# Mutating a minibinder against a DUF600 family protein

The target was a DUF600 family protein from Pseudomonadota.

Target sequence: MSEQGTIEALHHEIGRLIVHDEAFLELPWTSLALVATMRDETTVQLHGYAYLEDGKTEAVTPRASTVAQRFVELHHAARERDPRPWKAALVQIWRSSAKVSFFFEYDDAARWKVTPLNYQTMREELRPK

Starting binder sequence: NEDDPDEYVPRRLPNGITVLVPKPDSPPFEVSEHRRERYARRYPGLSFEEQQEAFLRDLAAGQ

The predicted pose of the binder on its target:
Amino acid sequence: MSEQGTIEALHHEIGRLIVHDEAFLELPWTSLALVATMRDETTVQLHGYAYLEDGKTEAVTPRASTVAQRFVELHHAARERDPRPWKAALVQIWRSSAKVSFFFEYDDAARWKVTPLNYQTMREELRPK
Amino acid sequence: NEDDPDEYVPRRLPNGITVLVPKPDSPPFEVSEHRRERYARRYPGLSFEEQQEAFLRDLAAGQ
């Protein structure tokens, strides 16, 4: 089976792990976003948001360590295909449709970074549309 | 992690992976009252900062 089949399976598994993660299950989210930024081959930065039924936004970090592990595996699989793998990944999920979208940033590791200066704007940028 | 702001902390997982996770006290990652109560139930008798450290310790242990 090809690396593309492995990558597709990892996309599906990451989506499944996120929607079943205790941190998201406890919230009445209608959509969510999770950003994984690779600092090196075994170091991943995670930050996420849940967009709630009442219109509020909650910062959420997945509780299960397996989400981070799968992003590292996904990055490793991408490296098998291309010597310049993605630096950051954005996962967006809609509860009603169960749609899962992956976006990958190859050049700017900070594209989806949330800071004290940008967070109000960035939370809207990350929101599934 | 030379560019890592104070709003993230590293935690080493058993398999050698390091996760940089948000501190819950910074404005980008501020936690609602409902979630503070949930942390208090999961980690009773601790301050919120201690509850977050316990969460990060459990993450590193694969909980």

All structures and binding outcomes here were computational predictions, and none was measured experimentally.

## Val21 to Phe

The predicted effect of Val21 to Phe on binding was favorable. On the binder's second strand, both side chains rested against target Thr61. Elsewhere, binder Arg11 gained hydrogen bonds to target Ser65 and the Arg63 backbone, and binder Leu13 reached target Gln69, while binder Pro27 and Pro28 lost contacts. The larger ring may have reseated the strands. This variant became the parent sequence.

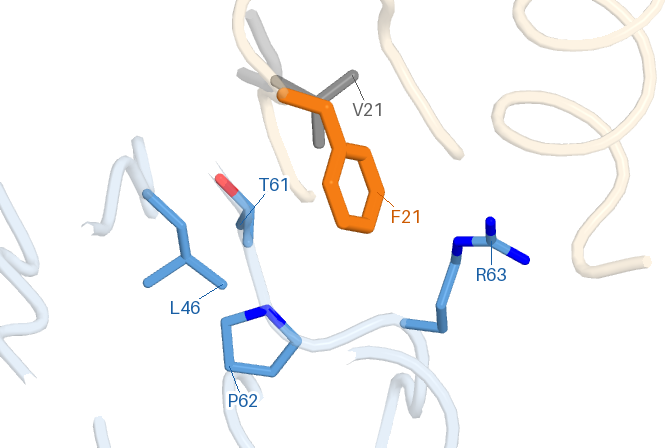
Val21 (gray) to Phe (orange), with target Leu46, Thr61, Pro62 and Arg63 (blue). In every panel, a dashed line is a polar contact in that particular model; the text follows the consensus of the predictions, so the two can differ.

## Pro27 to Tyr and Ser32 to Thr

When Pro27 to Tyr and Ser32 to Thr were modeled together, the complex was stabilized. In this binder loop, Pro27 had lacked a lasting contact, whereas tyrosine lay against target Val114 and Thr115 and hydrogen-bonded to the Val114 backbone. Threonine kept serine's hydrogen bond to target Glu58 and added packing, plausibly through its extra methyl group. Either mutation could have been responsible, and both were carried forward.

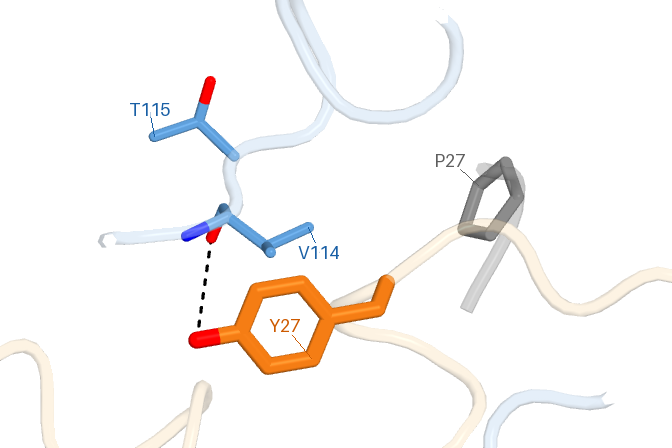
Pro27 to Tyr near target Val114 and Thr115, with the old binder laid onto the new pose.

## Pro28 to Met and Phe29 to Arg

The binder loop was altered by Pro28 to Met and Phe29 to Arg, and its predicted grip stayed about the same. The positions traded partners: 28 moved from target Tyr119 to Glu58 and Ala59, and 29 from target Ala59 to Tyr119. Binder Tyr27 also shifted. Gains and losses apparently balanced, and neither mutation was kept.

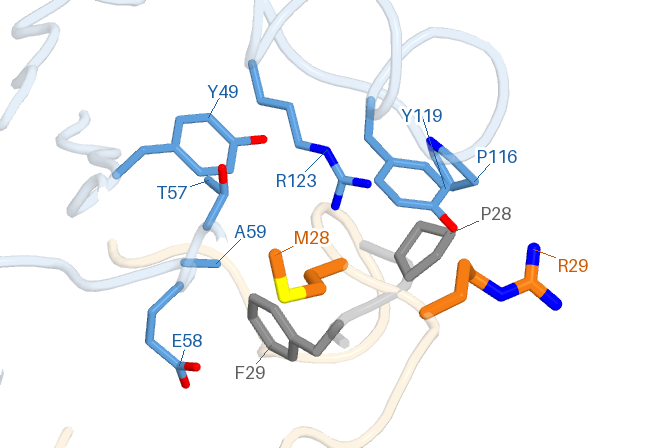
Pro28 to Met and Phe29 to Arg, with target residues including Glu58, Ala59 and Tyr119.

## Arg11 to Ser

Arg11 to Ser was predicted to impair binding severely. From the binder's first strand, arginine had hydrogen-bonded to target Ser65 and the Arg63 backbone. Serine, probably too short, held no target residue, and binder Leu13 lost target Gln69. Those bonds seemed to outweigh any repulsion between the arginines, and Arg11 stayed.

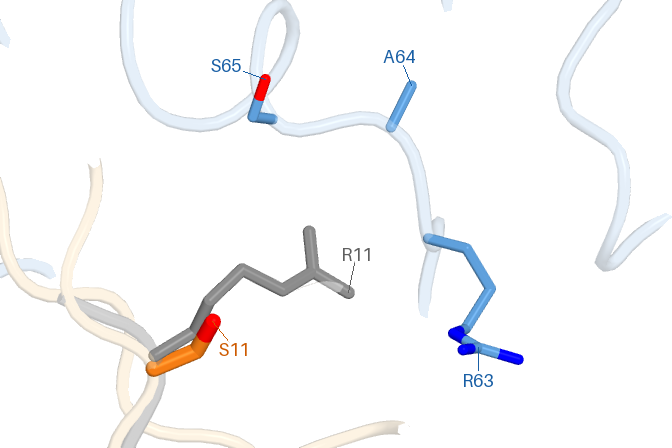
Arg11 to Ser, with target Arg63, Ala64 and Ser65.

## Leu20 to Tyr

With Leu20 to Tyr, predicted affinity was badly compromised. Tyrosine preserved this second-strand position's backbone pairing with target Val44 and Leu46 and its packing against Arg39, Thr43 and Gln45. However, binder Asp3 lost its salt bridge to target Arg39, and binder Arg11 its bond to the target Arg63 backbone. The bulkier ring may have disturbed the surrounding fit, and leucine was retained.

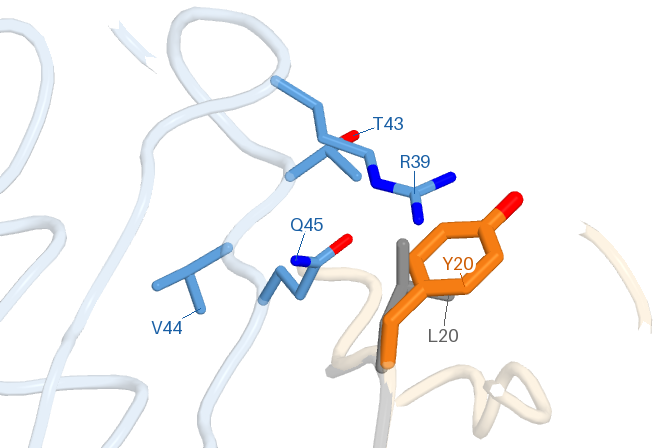
Leu20 to Tyr, with target Arg39, Thr43, Val44 and Gln45.

## Thr18 to His

The computed effect of Thr18 to His on binding was essentially null. Both residues paired with target Thr42 and Val44 through the backbone and leaned on Thr43, although binder Tyr27 lost its hydrogen bond to target Val114. Strand pairing uses main-chain atoms, which may explain the tolerance. The parent sequence was unchanged.

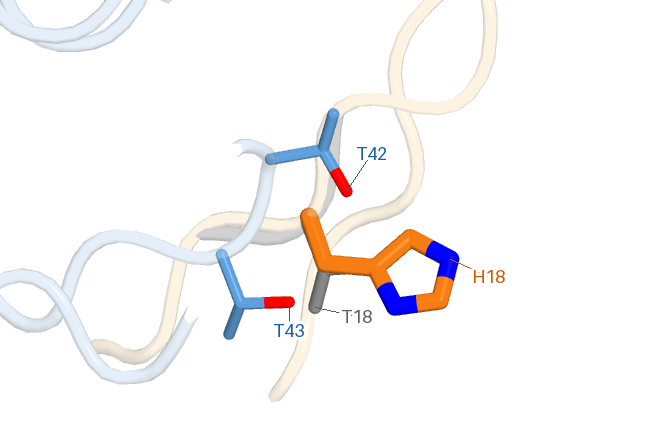
Thr18 to His, with target Thr42 and Thr43.

## Arg11 to Val and Arg38 to Val

When Arg11 to Val and Arg38 to Val were modeled, the complex was destabilized. Neither valine engaged the target consistently. Arg11's hydrogen bonds disappeared, as did the links from Arg38, in the binder's first helix: salt bridges to target Glu22 and Glu26 and a hydrogen bond to the Ala23 backbone. Short, nonpolar valine could replace none of these. Each mutation's share was unresolved, and both were discarded.

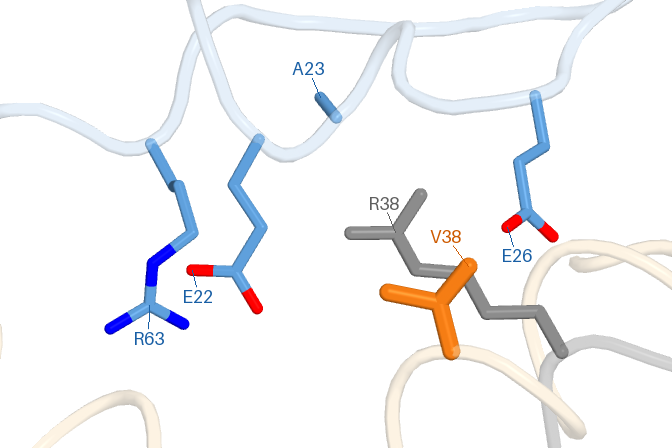
Arg38 to Val, with target Glu22, Ala23, Glu26 and Arg63.

## Glu30 to Tyr and Thr32 to Gly

The binder loop was altered by Glu30 to Tyr and Thr32 to Gly, and the predicted grip loosened greatly. Glu30 had formed a salt bridge with target Arg123, and Thr32 a hydrogen bond with target Glu58. The variant could not be placed reliably, so its contacts were unknown. Lost charge or glycine's flexibility might have contributed, and neither mutation was kept.

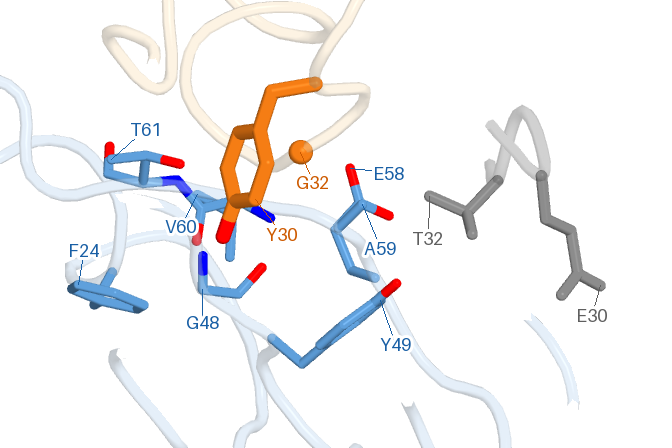
Glu30 to Tyr and Thr32 to Gly laid onto the earlier pose, with target residues including Tyr49, Glu58 and Ala59.

## Leu13 to Phe

Leu13 to Phe brought a large predicted impairment. On the first strand, leucine had touched target Ser65 and Gln69, but phenylalanine touched only Ser65. Binder Arg11 also lost its bond to target Ser65, and binder Val19 its contact with target Ala68. The ring was perhaps too bulky beside this target helix, and it was rejected.

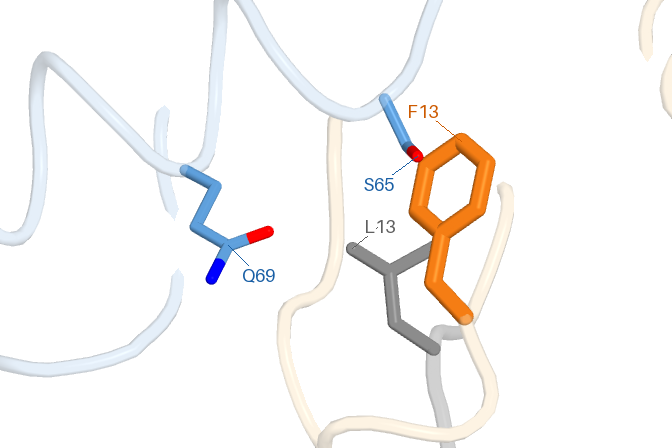
Leu13 to Phe, with target Ser65 and Gln69.

## Thr18 to Tyr and Phe55 to Lys

With Thr18 to Tyr and Phe55 to Lys, expected affinity was severely compromised. Tyrosine preserved threonine's contacts. In the binder's second helix, Phe55 had lain against target Arg63, and lysine replaced that packing with a nearby like charge. Binder Arg38 gained a salt bridge to target Glu58. Repulsion and lost packing were plausible causes, but neither mutation was tested alone. Both were dropped.

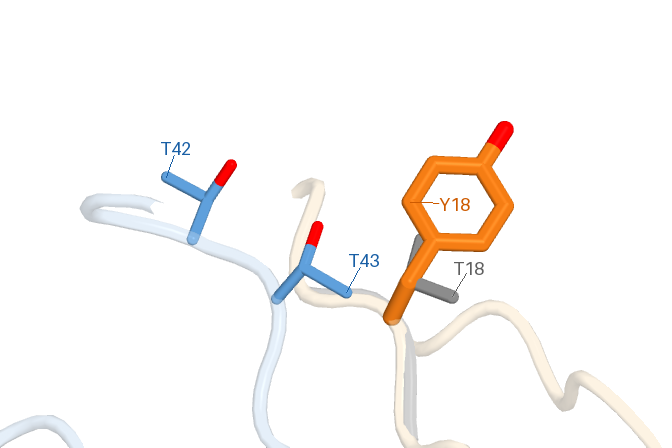
Thr18 to Tyr, with target Thr42 and Thr43.

## Glu30 to Ser

The predicted effect of Glu30 to Ser was strongly unfavorable. Neutral serine could not reproduce the loop's salt bridge to target Arg123, and the binding arrangement was again uncertain. Replacing Glu30 alone thus sufficed for a large loss, suggesting that its charge anchored the loop. Glutamate stayed.

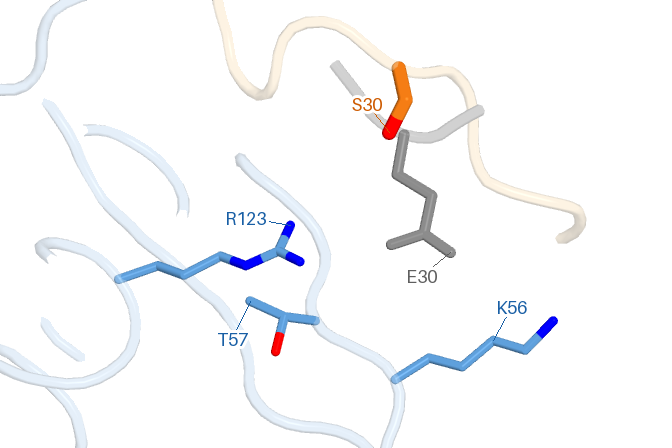
Glu30 to Ser laid onto the earlier pose, with target Lys56, Thr57 and Arg123.

## Asp25 to Pro

When Asp25 to Pro was modeled, the complex was stabilized. Aspartate had no persistent partner, and proline only grazed target Pro116. Binder Tyr27, however, exchanged its target Val114 hydrogen bond and Thr115 contact for packing against target His47 and Tyr49 and a bond to the Gly48 backbone. Proline restricts backbone motion and may have favored this loop shape. It entered the parent sequence.

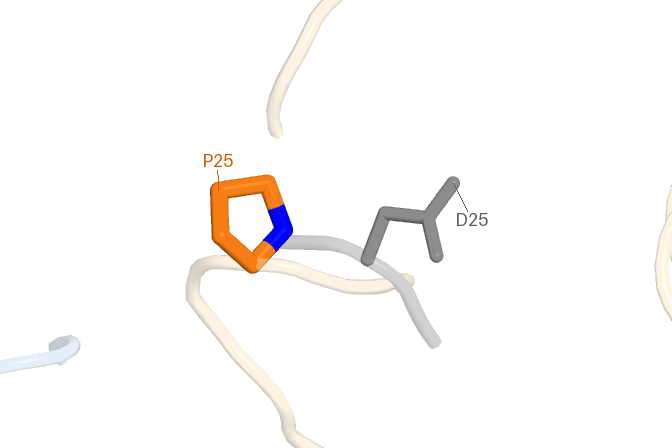
Asp25 to Pro, with no target residue close enough to be drawn.

## Leu13 to Thr

The binder was altered by Leu13 to Thr, leaving its predicted grip much as it was. Threonine merely brushed target Ser65 and no longer reached Gln69. Phenylalanine's earlier penalty therefore probably reflected bulk more than the missing Gln69 contact. The parent sequence kept leucine.

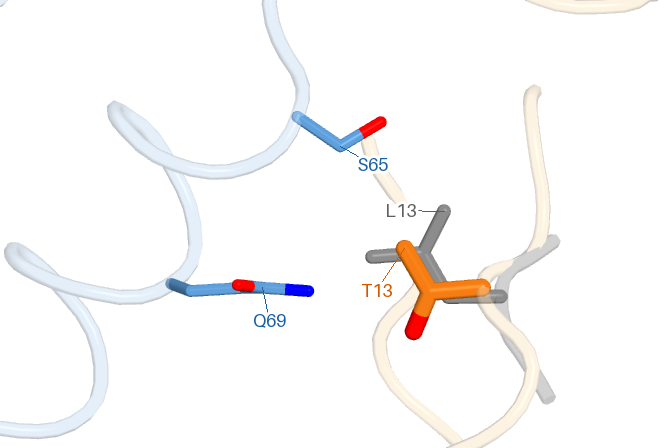
Leu13 to Thr, with target Ser65 and Gln69.

## Pro10 to Glu and His34 to Tyr

Pro10 to Glu with His34 to Tyr gave a predicted improvement. Position 10, on the first strand, had no stable target contact with either residue. In the first helix, Tyr34 kept histidine's packing against target Leu27 and Pro28, extended to Leu52 and Asp54, and hydrogen-bonded to Asp54. Contacts also shifted around binder Phe21, Pro22 and Tyr27. Tyrosine's longer reach offered an explanation, though its contribution was not isolated. Both mutations were carried forward.

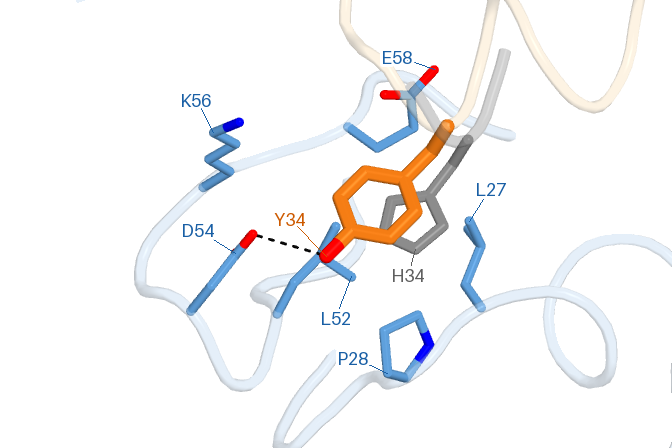
His34 to Tyr, with target residues including Leu27, Pro28, Leu52 and Asp54.

## Arg42 to Glu

With Arg42 to Glu, predicted affinity was essentially unaltered. This first-helix arginine had sat near target Arg63, so reversing its charge could have turned repulsion into attraction. Glutamate made only glancing contact, however, and formed no salt bridge. It was not adopted.

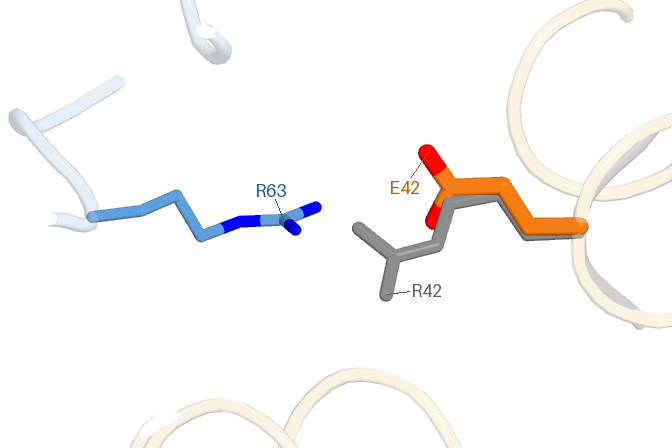
Arg42 to Glu, with target Arg63.

## Leu59 to Phe

The computed effect of Leu59 to Phe on binding was unfavorable. From the second helix, leucine had skimmed target Thr61, and phenylalanine skimmed Pro62 and Arg63 as well. These faint contacts did not explain the loss. Leucine stayed.

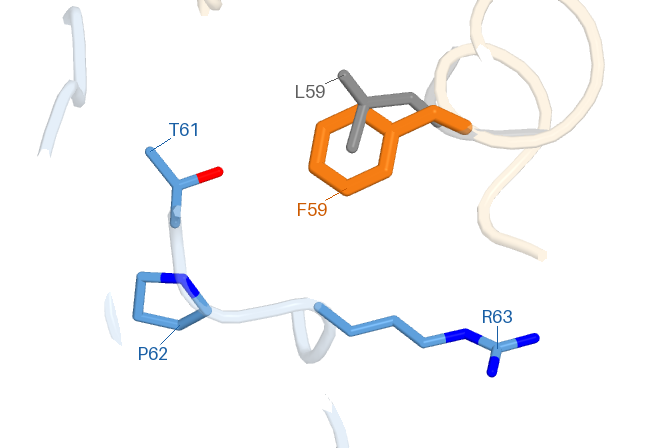
Leu59 to Phe, with target Thr61, Pro62 and Arg63.

## The final design and what the target favored

The best design combined Pro10 to Glu, Val21 to Phe, Asp25 to Pro, Pro27 to Tyr, Ser32 to Thr and His34 to Tyr. Its predicted binding was far better than the starting binder's, and its interface was modeled confidently.

Final sequence: NEDDPDEYVERRLPNGITVLFPKPPSYPFEVTEYRRERYARRYPGLSFEEQQEAFLRDLAAGQ

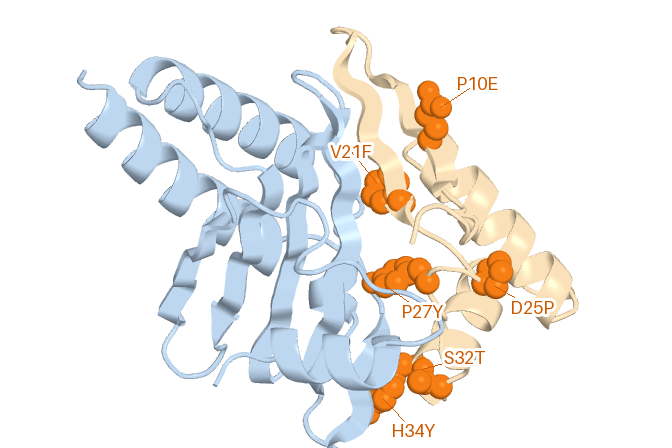
The final complex, with the target pale blue, the binder pale orange and the mutated side chains as orange spheres.

The predictions favored a binder strand paired through positions 18 and 20 with the backbone of target Thr42, Val44 and Leu46. Position 18 accepted threonine or histidine, 20 preferred leucine to tyrosine, and 21 benefited from an aromatic ring against target Leu46 and Thr61. Polar anchoring appeared to need a long hydrogen-bond donor, arginine, at binder position 11 and a negative charge at 30, facing target Arg123.

They also favored proline at binder position 25 and, within paired mutations, tyrosine at 27 near target His47 and Tyr49, threonine at 32 beside target Glu58, and tyrosine at 34 beside target Asp54. They argued against aromatic replacements at binder positions 13, 20 and 59, against removing Arg11 or Glu30 and, less certainly, against a positive charge at 55 facing target Arg63.